# Nanobody design against an MpsC domain protein

The starting design was a 120-residue nanobody (VHH) that sat against a largely helical surface of its target, the Na+-translocating membrane potential-generating system MpsC domain-containing protein from Aneurinibacillus migulanus. All structures and binding outcomes here were computed, and none was tested experimentally.

Target sequence: MDSALLKYDNLFKRRVTQLYNSVNQEMYGVGVRKQQIDVLEDKIVIYGEHKRVPGLTFLQGKFDDLTVHVHAALIKEFKSRLKEQMEKNFGLKVFAILKDYDPETELAVTVIHFESQ

Starting nanobody: EVQLVESGGGLVQAGGSLRLSCAASGFKYSPIVVTWYRQAPGKEREWVAAIIRGGVTFYADSVKGRFTISRDNSKNTVYLQMNSLKPEDTAVYYCNVLGTDYGGRAGGYWGQGTQVTVSS

In silico complex, binder last:
């Protein structure tokens, strides 16, 4: 019997979902839809969809260097806030967060790597 | 209603300083990104400095070391401190705010601009 599954029940998944949505709303002003969560022994994988942040289109290629910087900084800040909140609310020791977003499909993936305790 | 009020422009001698302000109201949260742009006559608008939520700042190479962007969240105001001004800094300076209004819509908003003129 895998006792790790008992630690990551539906209440835990619901709390992670709420926390992720809160950080995403704070950072981007948009909600996440069609969210799915896979919880493994040493990682959480979050799948979701969200609309593009409309204001980032104001850069429209004329400011491509600023666009790259702003996108990178927003992702870095998102990861930092998510790590802090995961550690605070669940006592996990998070050592990496990976995040990617495809604007054509509006699909997002986030992987939270934590130390098995 | 979202409002952006830019101020602090004026005429200054080369080597002088000015502090621009961008006061924002009508946003549900603090701005996601605030960017100062400038546009000289006959030139394309260019970004100058930006500050994102969380405090990370960016500067164009032409102003790095001379300009400082900062935020006072209690006043919902972003500042651009411009030191060691040069005649080539002469432009209309615009504040652009990426934020969320009270209707929950995220978007970019522009101010009307403030003139900075640096005499030699």
């Amino acid at each position: 019997m895998d006792s790790a599954l008992l630690k990551y029940d539906n209440l835990f998944k619901r709390r992670v979902t709420q926390l992720y949505n809160s950080v995403n709303q704070e950072m981007y002003g948009v909600g996440v839809r069609k969210q799915q969560i896979d919880v493994l022994e040493d990682k959480i994988v979050i799948y979701g969809e969200h609309k593009r942040v409309p204001g980032l289109t104001f850069l429209q290629g004329k400011f491509d260097d600023l666009t790259v910087h702003v996108h990178a900084a927003l992702i870095k800040e998102f990861k930092s806030r998510l790590k802090e909140q995961m550690e605070k609310n669940f006592g996990l020791k998070v050592f990496a967060i990976l995040k990617d977003y495809d604007p054509e499909t509006e699909l997002a993936v986030t992987v939270i790597h934590f130390e098995s305790q | 209603e979202v409002q952006l009020v830019e101020s602090g422009g004026g005429l200054v001698q080369a080597g002088g300083s000015l502090r621009l302000s961008c006061a924002a109201s009508g946003f549900k949260y603090s701005p996601i990104v605030v960017t100062w742009y400038r546009q000289a006559p006959g030139k394309e608008r260019e970004w100058v400095a930006a500050i994102i939520r969380g405090g990370v700042t960016f500067y164009a190479d032409s102003v790095k070391g001379r300009f400082t962007i900062s935020r006072d969240n209690s006043k919902n105001t972003v500042y651009l401190q411009m030191n060691s001004l040069k005649p080539e800094d002469t432009a209309v300076y615009y504040c652009n705010v990426l934020g969320t209004d009270y209707g929950g819509r995220a978007g970019g908003y522009w101010g009307q601009g403030t003139q900075v003129t640096v005499s030699s």

Residues are numbered sequentially along each chain, not by an antibody scheme. In CDR1, I32 lay against target Y28. In CDR2, I52 touched target A73 and F58 covered target H69 and A73, while R53 hydrogen-bonded to the backbone of target E26 and lay against the like-charged target R81. In CDR3, N96 met target F58, and L98 rested on target G55 and L56. Framework residues Y37 and W47 met target F63, with W47 also reaching target L66.

Each design was made from, and compared with, the best one so far, called the parent sequence.

Design 1. L98S/Y102R was predicted to be beneficial and became the parent sequence. S98 exchanged leucine's packing against target G55 and L56 for a hydrogen bond to the backbone of target P54. Position 102 made no lasting contact before or after, which suggested that the serine mattered more, although it was not tried alone.

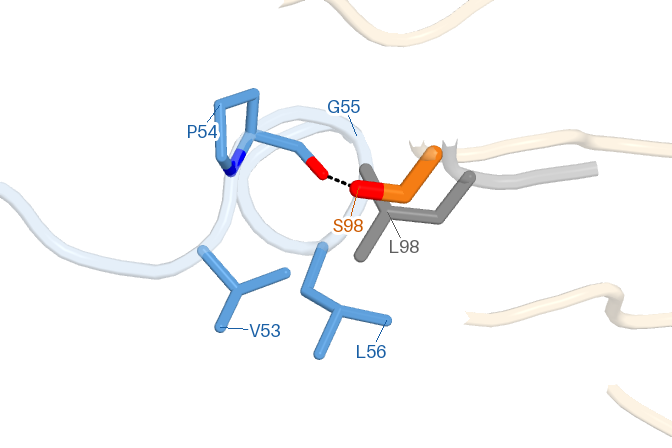
L98S beside target V53, P54, G55 and L56, with the old side chain gray, the new one orange and target residues blue. These views use one predicted model apiece and draw its polar contacts as dashes; some don't hold up in repeat predictions, and the text doesn't count them.

Design 2. F58Y/N96G was predicted to be neutral and was not kept. Binder F58 had by now settled against target L66, H69, V70 and A73, whereas tyrosine retained only H69 and added a hydrogen bond to its backbone. Position 96 only grazed the target in either form. The new bond and some added packing elsewhere may have offset the lost hydrophobic contact.

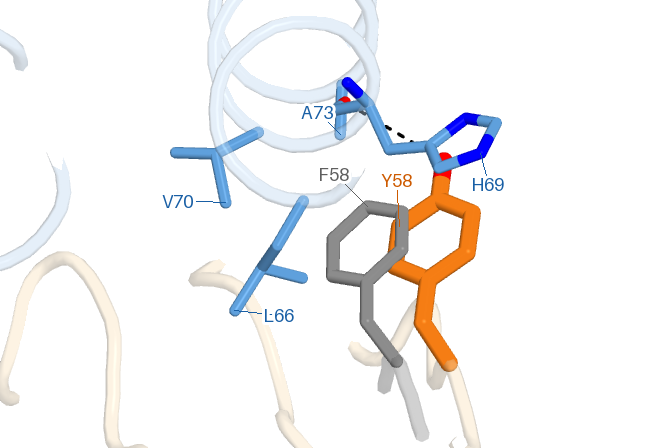
F58Y beside target L66, H69, V70 and A73.

Design 3. With S98M/G107I, predicted affinity decreased sharply, and the parent sequence stood. S98 had bonded to the backbone of target P54, and G107 had skimmed target P54 and G55. Larger side chains may have crowded this spot, but the variant could not be placed reliably, so its contacts were unknown.

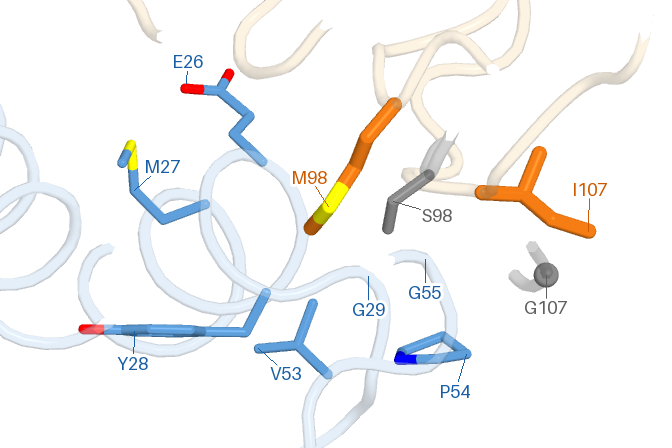
S98M/G107I with target E26 to G29 and V53 to G55.

Design 4. I52T/V56T was expected to enhance affinity and was carried forward. T52 gave up target V70 and A73 but stayed on L74, T56 stayed on target A73, and both hydrogen-bonded to target E77, as did the backbone of binder G54. Threonine offers a methyl group and a hydroxyl, which plausibly suited a hydrophobic patch bordered by a carboxylate. Binder V33 also reached target L74, and binder R53 left target R81 and traded its backbone bond to target E26 for a salt bridge.

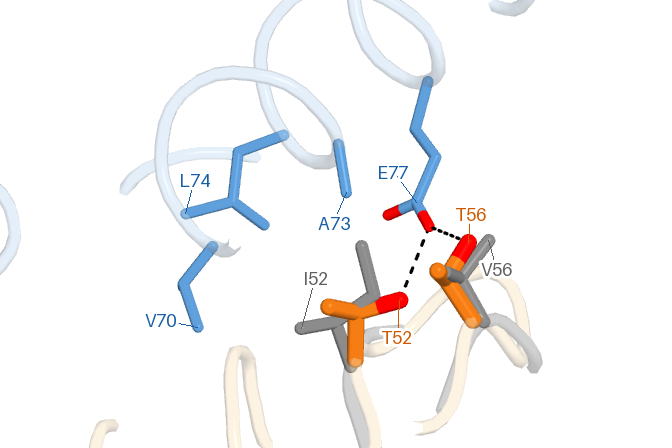
I52T/V56T beside target V70, A73, L74 and E77.

Design 5. The modelled interaction got stronger with I32T/R53I, which became the parent sequence. I32 had touched target M27, Y28, V53 and L74; T32 kept V53 and L74 and hydrogen-bonded to the M27 backbone. I53 lost the salt bridge to target E26 but remained against M27, a suitable partner for a nonpolar side chain. The salt bridge therefore appeared dispensable.

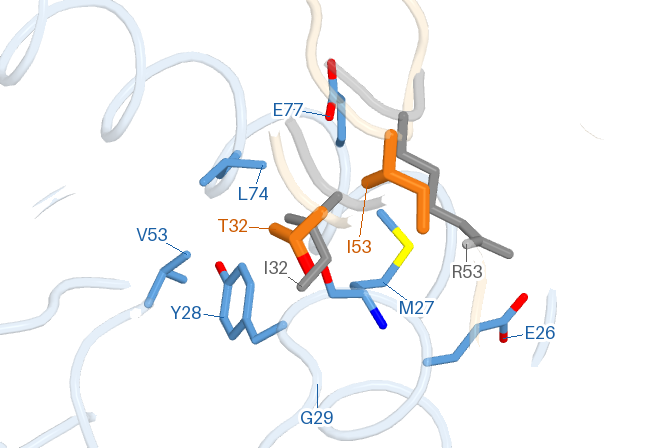
I32T/R53I with target E26, M27, Y28, V53 and L74.

Design 6. G54Q/A106V was inferior by the score and was dropped. Q54 preserved the backbone bond to target E77 and added packing against target M27 and E77. V106 reached target V30 as well as P54, which alanine already touched. Binder V33 lost target L74, hinting that the extra bulk shifted the fit.

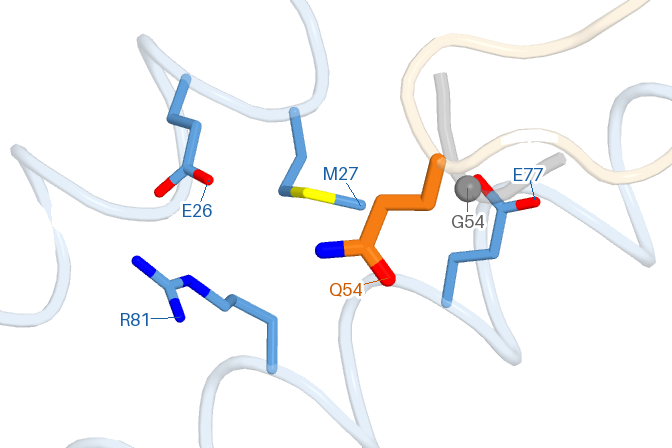
G54Q beside target E26, M27, E77 and R81.

Design 7. T32I/T100I was expected to reduce affinity and was not kept. The threonines had hydrogen-bonded to the target backbone, T32 at M27 and T100 at G29. Both isoleucines still touched the target but lacked those bonds, a likely cost of removing the hydroxyls. Binder V33 and Y37 also lost packing, and a salt bridge from binder E44 to target K62 disappeared.

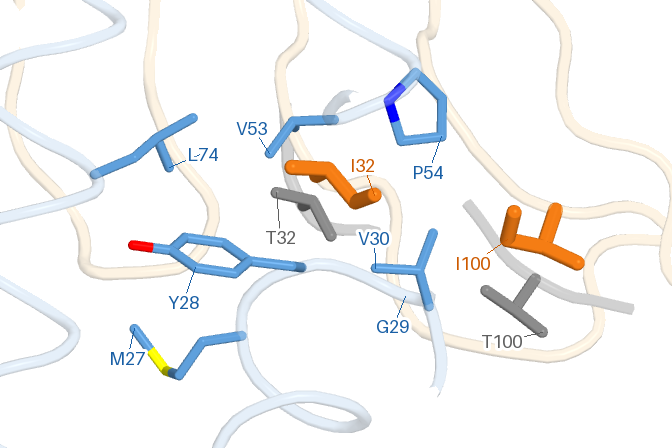
T32I/T100I with target M27, Y28, G29, P54 and L74.

Design 8. T32I/G54S made the modelled interaction much weaker and was discarded. I32 again lacked the bond to the backbone of target M27. S54 touched target E77 without glycine's backbone bond, and binder T52 and T56 lost their bonds to E77 too. New CDR3 packing against target G29 and G55 apparently could not make up for that polar network.

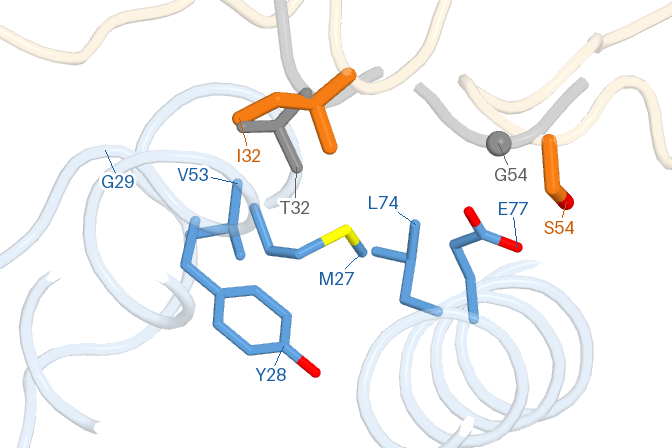
T32I/G54S with target M27, Y28, L74 and E77.

Design 9. T52R/N96A was predicted to be strongly deleterious and was dropped. No dependable binding arrangement emerged. T52 had fitted against target L74 and E77, while N96 had only brushed target G55. Arginine can pair with glutamate, but it may have been too long for this site.

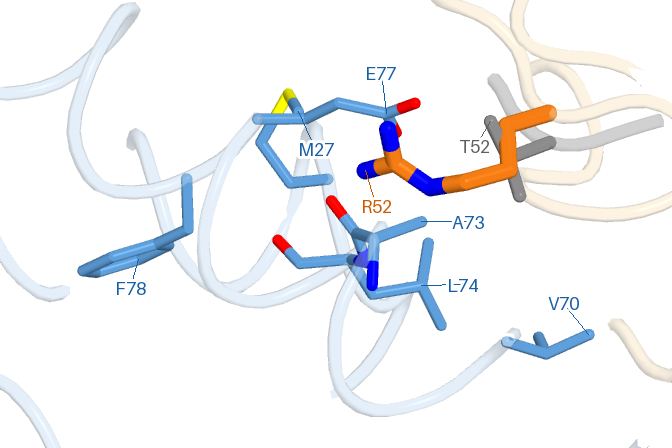
T52R, laid onto the parent's pose, with target M27, V70, A73, L74, E77 and F78.

Design 10. Predicted affinity decreased steeply with T52N/A106V, leaving the parent sequence unchanged. The variant's position on the target was uncertain, so contacts could not explain the result. Asparagine is polar but lacks the methyl group that may have helped T52 sit on target L74, and enlarging A106 beside target P54 could also have contributed.

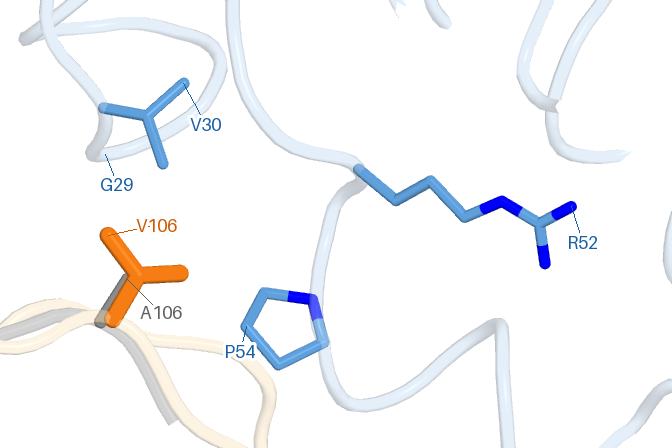
A106V, laid onto the parent's pose, with target G29, V30, R52 and P54.

Design 11. I53R/S98Y was predicted to be deleterious and was set aside. R53 exchanged packing against target M27 for the salt bridge to target E26. Y98 lay against target G55 but lost the backbone hydrogen bond that S98 now made there. Binder T100 lost its bond to target G29, and framework contacts with target L59 and K62 went too, suggesting that the ring disturbed the wider fit.

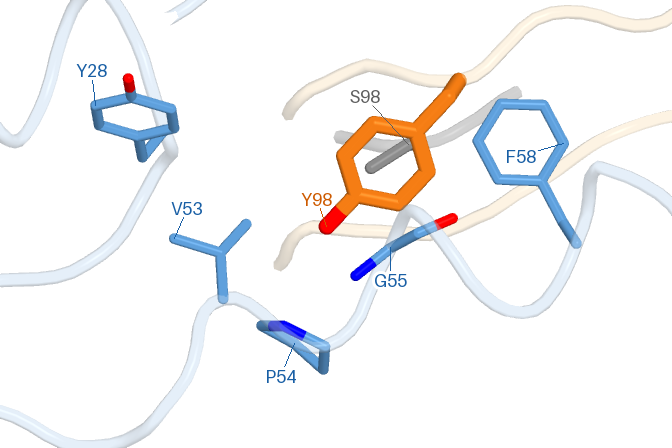
S98Y beside target Y28, V53, P54, G55 and F58.

Design 12. The modelled interaction got weaker with I53R/G54S, which was not kept. R53 again left target M27 to pair with target E26, and S54 replaced glycine's backbone bond to target E77 with a side-chain bond and packing. These plausible-looking contacts seemed to be worth less than the ones they displaced.

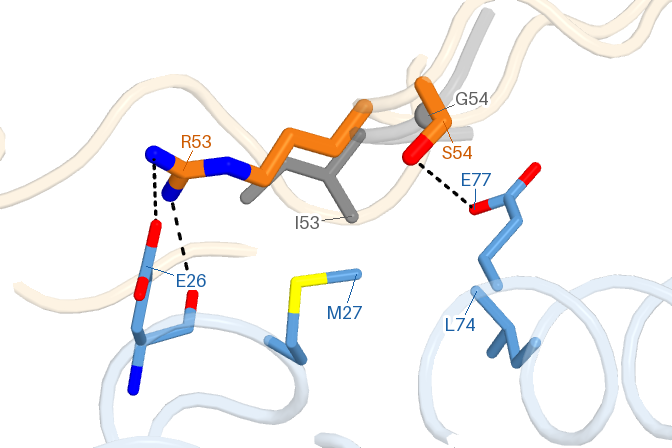
I53R/G54S beside target E26, M27, L74 and E77.

Design 13. T56K/A106K was far inferior by the score and was discarded. K56 stayed on target A73 but lost the hydrogen bond to target E77 and formed no salt bridge in its place. Binder T52 and G54 also lost their bonds to E77, and binder V33 left target L74. K106 spread from target P54 onto G29 and V30, which apparently did not compensate.

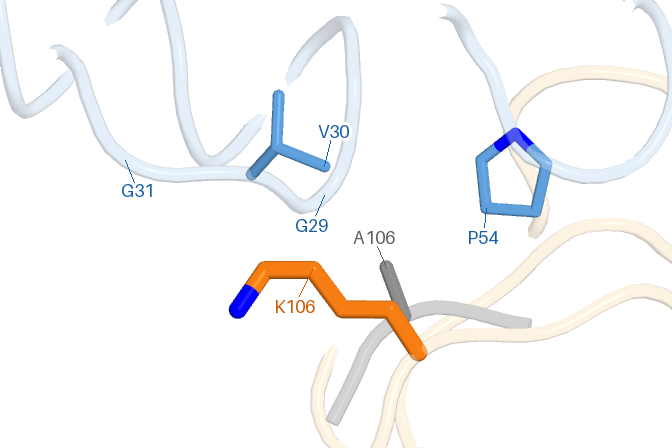
A106K beside target G29, V30, G31 and P54.

Design 14. F58Y/T100W was expected to reduce affinity greatly and was dropped. The complex could not be modelled with confidence. In the parent, binder F58 had covered the target helix around H69, and T100 had bonded to the backbone of target G29. Because F58Y had been tolerated in design 2, the bulky tryptophan was the likelier cause, though the surrounding sequence differed.

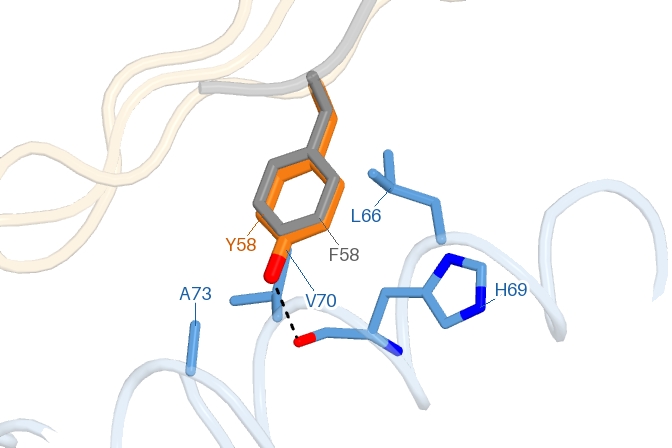
F58Y with target L66, H69, V70 and A73.

Design 15. With G54H/A106L, predicted affinity decreased, and the parent sequence was retained. H54 kept the backbone bond to target E77, added a hydrogen bond to target E26 and touched target M27 and R81. L106 reached target V30 in addition to P54. As in design 6, enlarging these positions added contacts but separated binder V33 from target L74, possibly by propping the surfaces apart.

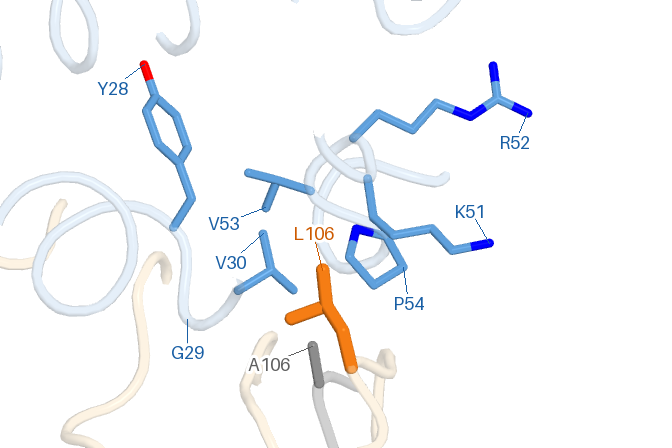
A106L with target Y28 to V30 and K51 to P54.

Design 16. V33I/G108L made the modelled interaction much stronger and became the parent sequence. I33 kept valine's contacts with target V70 and L74 and extended to target V53, G55 and L56. Where G108 had only grazed target P54, leucine lay against target P54 and F58. Binder Y29 gained a hydrogen bond to target Q25, while framework contacts with target L59 and K62 were lost. Fuller hydrophobic packing probably explained the gain, although the share of each replacement was unknown.

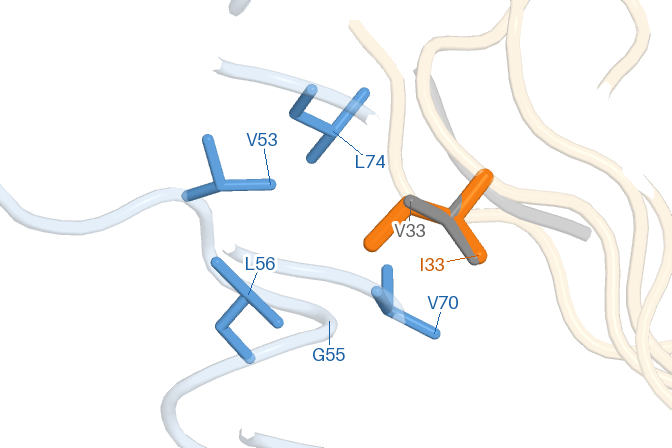
V33I beside target V53, G55, L56, V70 and L74.

Design 17. I53E/T56V was predicted to be highly deleterious and was not kept. No reliable placement was found. Valine lacked the hydroxyl through which T56 had bonded to target E77. Glutamate replaced the nonpolar partner of target M27 with a negative charge near target E26 and E77, so either change could have been costly.

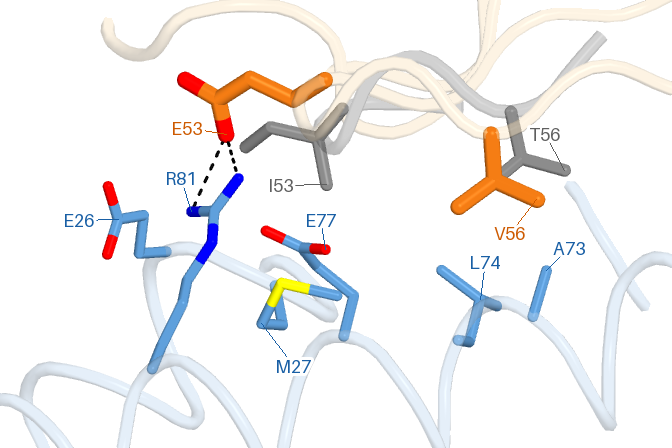
I53E/T56V with target E26, M27, A73, L74, E77 and R81.

Design 18. T32I/G54S, repeated on the newer parent sequence, was again far inferior by the score and was dropped. The bonds from binder T32 to the target M27 backbone and from binder G54 and T52 to target E77 were lost. Binder I33 also left target V53, and binder Y29 lost its bond to target Q25. New bonds from the CDR3 backbone to target Q25 and G29 seemed a poor substitute.

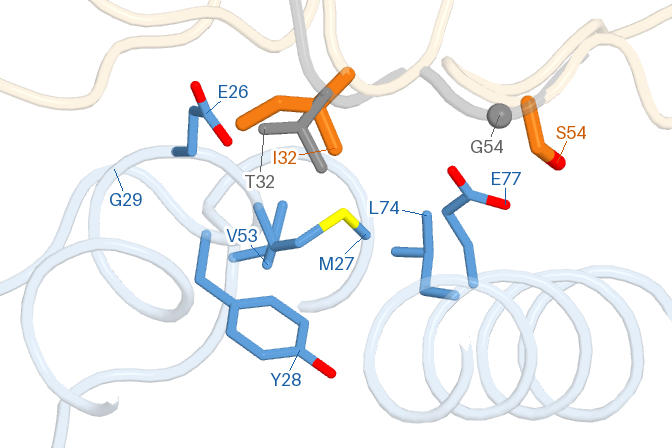
T32I/G54S with target M27, Y28, V53, L74 and E77.

The best sequence overall was design 16, which carried I32T/V33I/I52T/R53I/V56T/L98S/Y102R/G108L. Its predicted affinity was far higher than that of the starting design, and its interface was modelled with confidence.

Final nanobody: EVQLVESGGGLVQAGGSLRLSCAASGFKYSPTIVTWYRQAPGKEREWVAAITIGGTTFYADSVKGRFTISRDNSKNTVYLQMNSLKPEDTAVYYCNVSGTDRGGRAGLYWGQGTQVTVSS

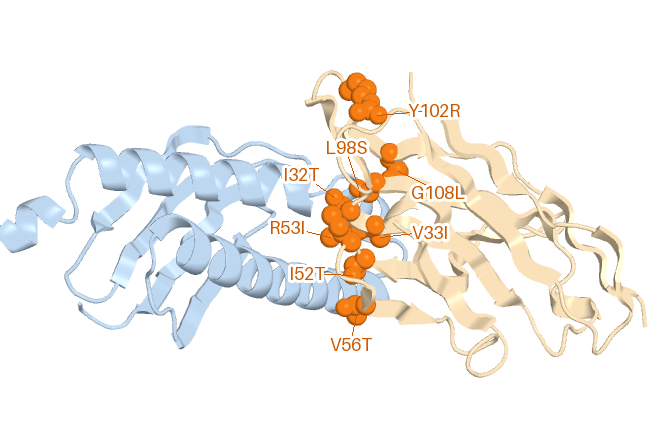
The whole final complex, with the target pale blue, the nanobody pale orange and side chains that differ from the start shown as orange spheres.

The predictions favored a binder that filled the target's hydrophobic surface. Isoleucine at binder position 33 spanned target V53, L56, V70 and L74, leucine at 108 covered target P54 and F58, and isoleucine at 53 met target M27. Aromatic residues completed this face, with binder F58 along the helix bearing target H69, and binder Y37, W47 and W110 around target F58, F63 and L66.

Around that surface, the predictions favored short hydrogen-bonding residues. Threonines at binder positions 52 and 56, together with the backbone of G54, held target E77. Binder T32, S98 and T100 bonded to the target backbone at M27, G55 and G29, respectively.

The predictions disfavored designs that replaced those small hydroxyl-bearing residues, put a charge back at binder position 53, or enlarged binder G54 or A106, even when new contacts appeared. Because replacements were always made in pairs, the preference at any single position remained an inference.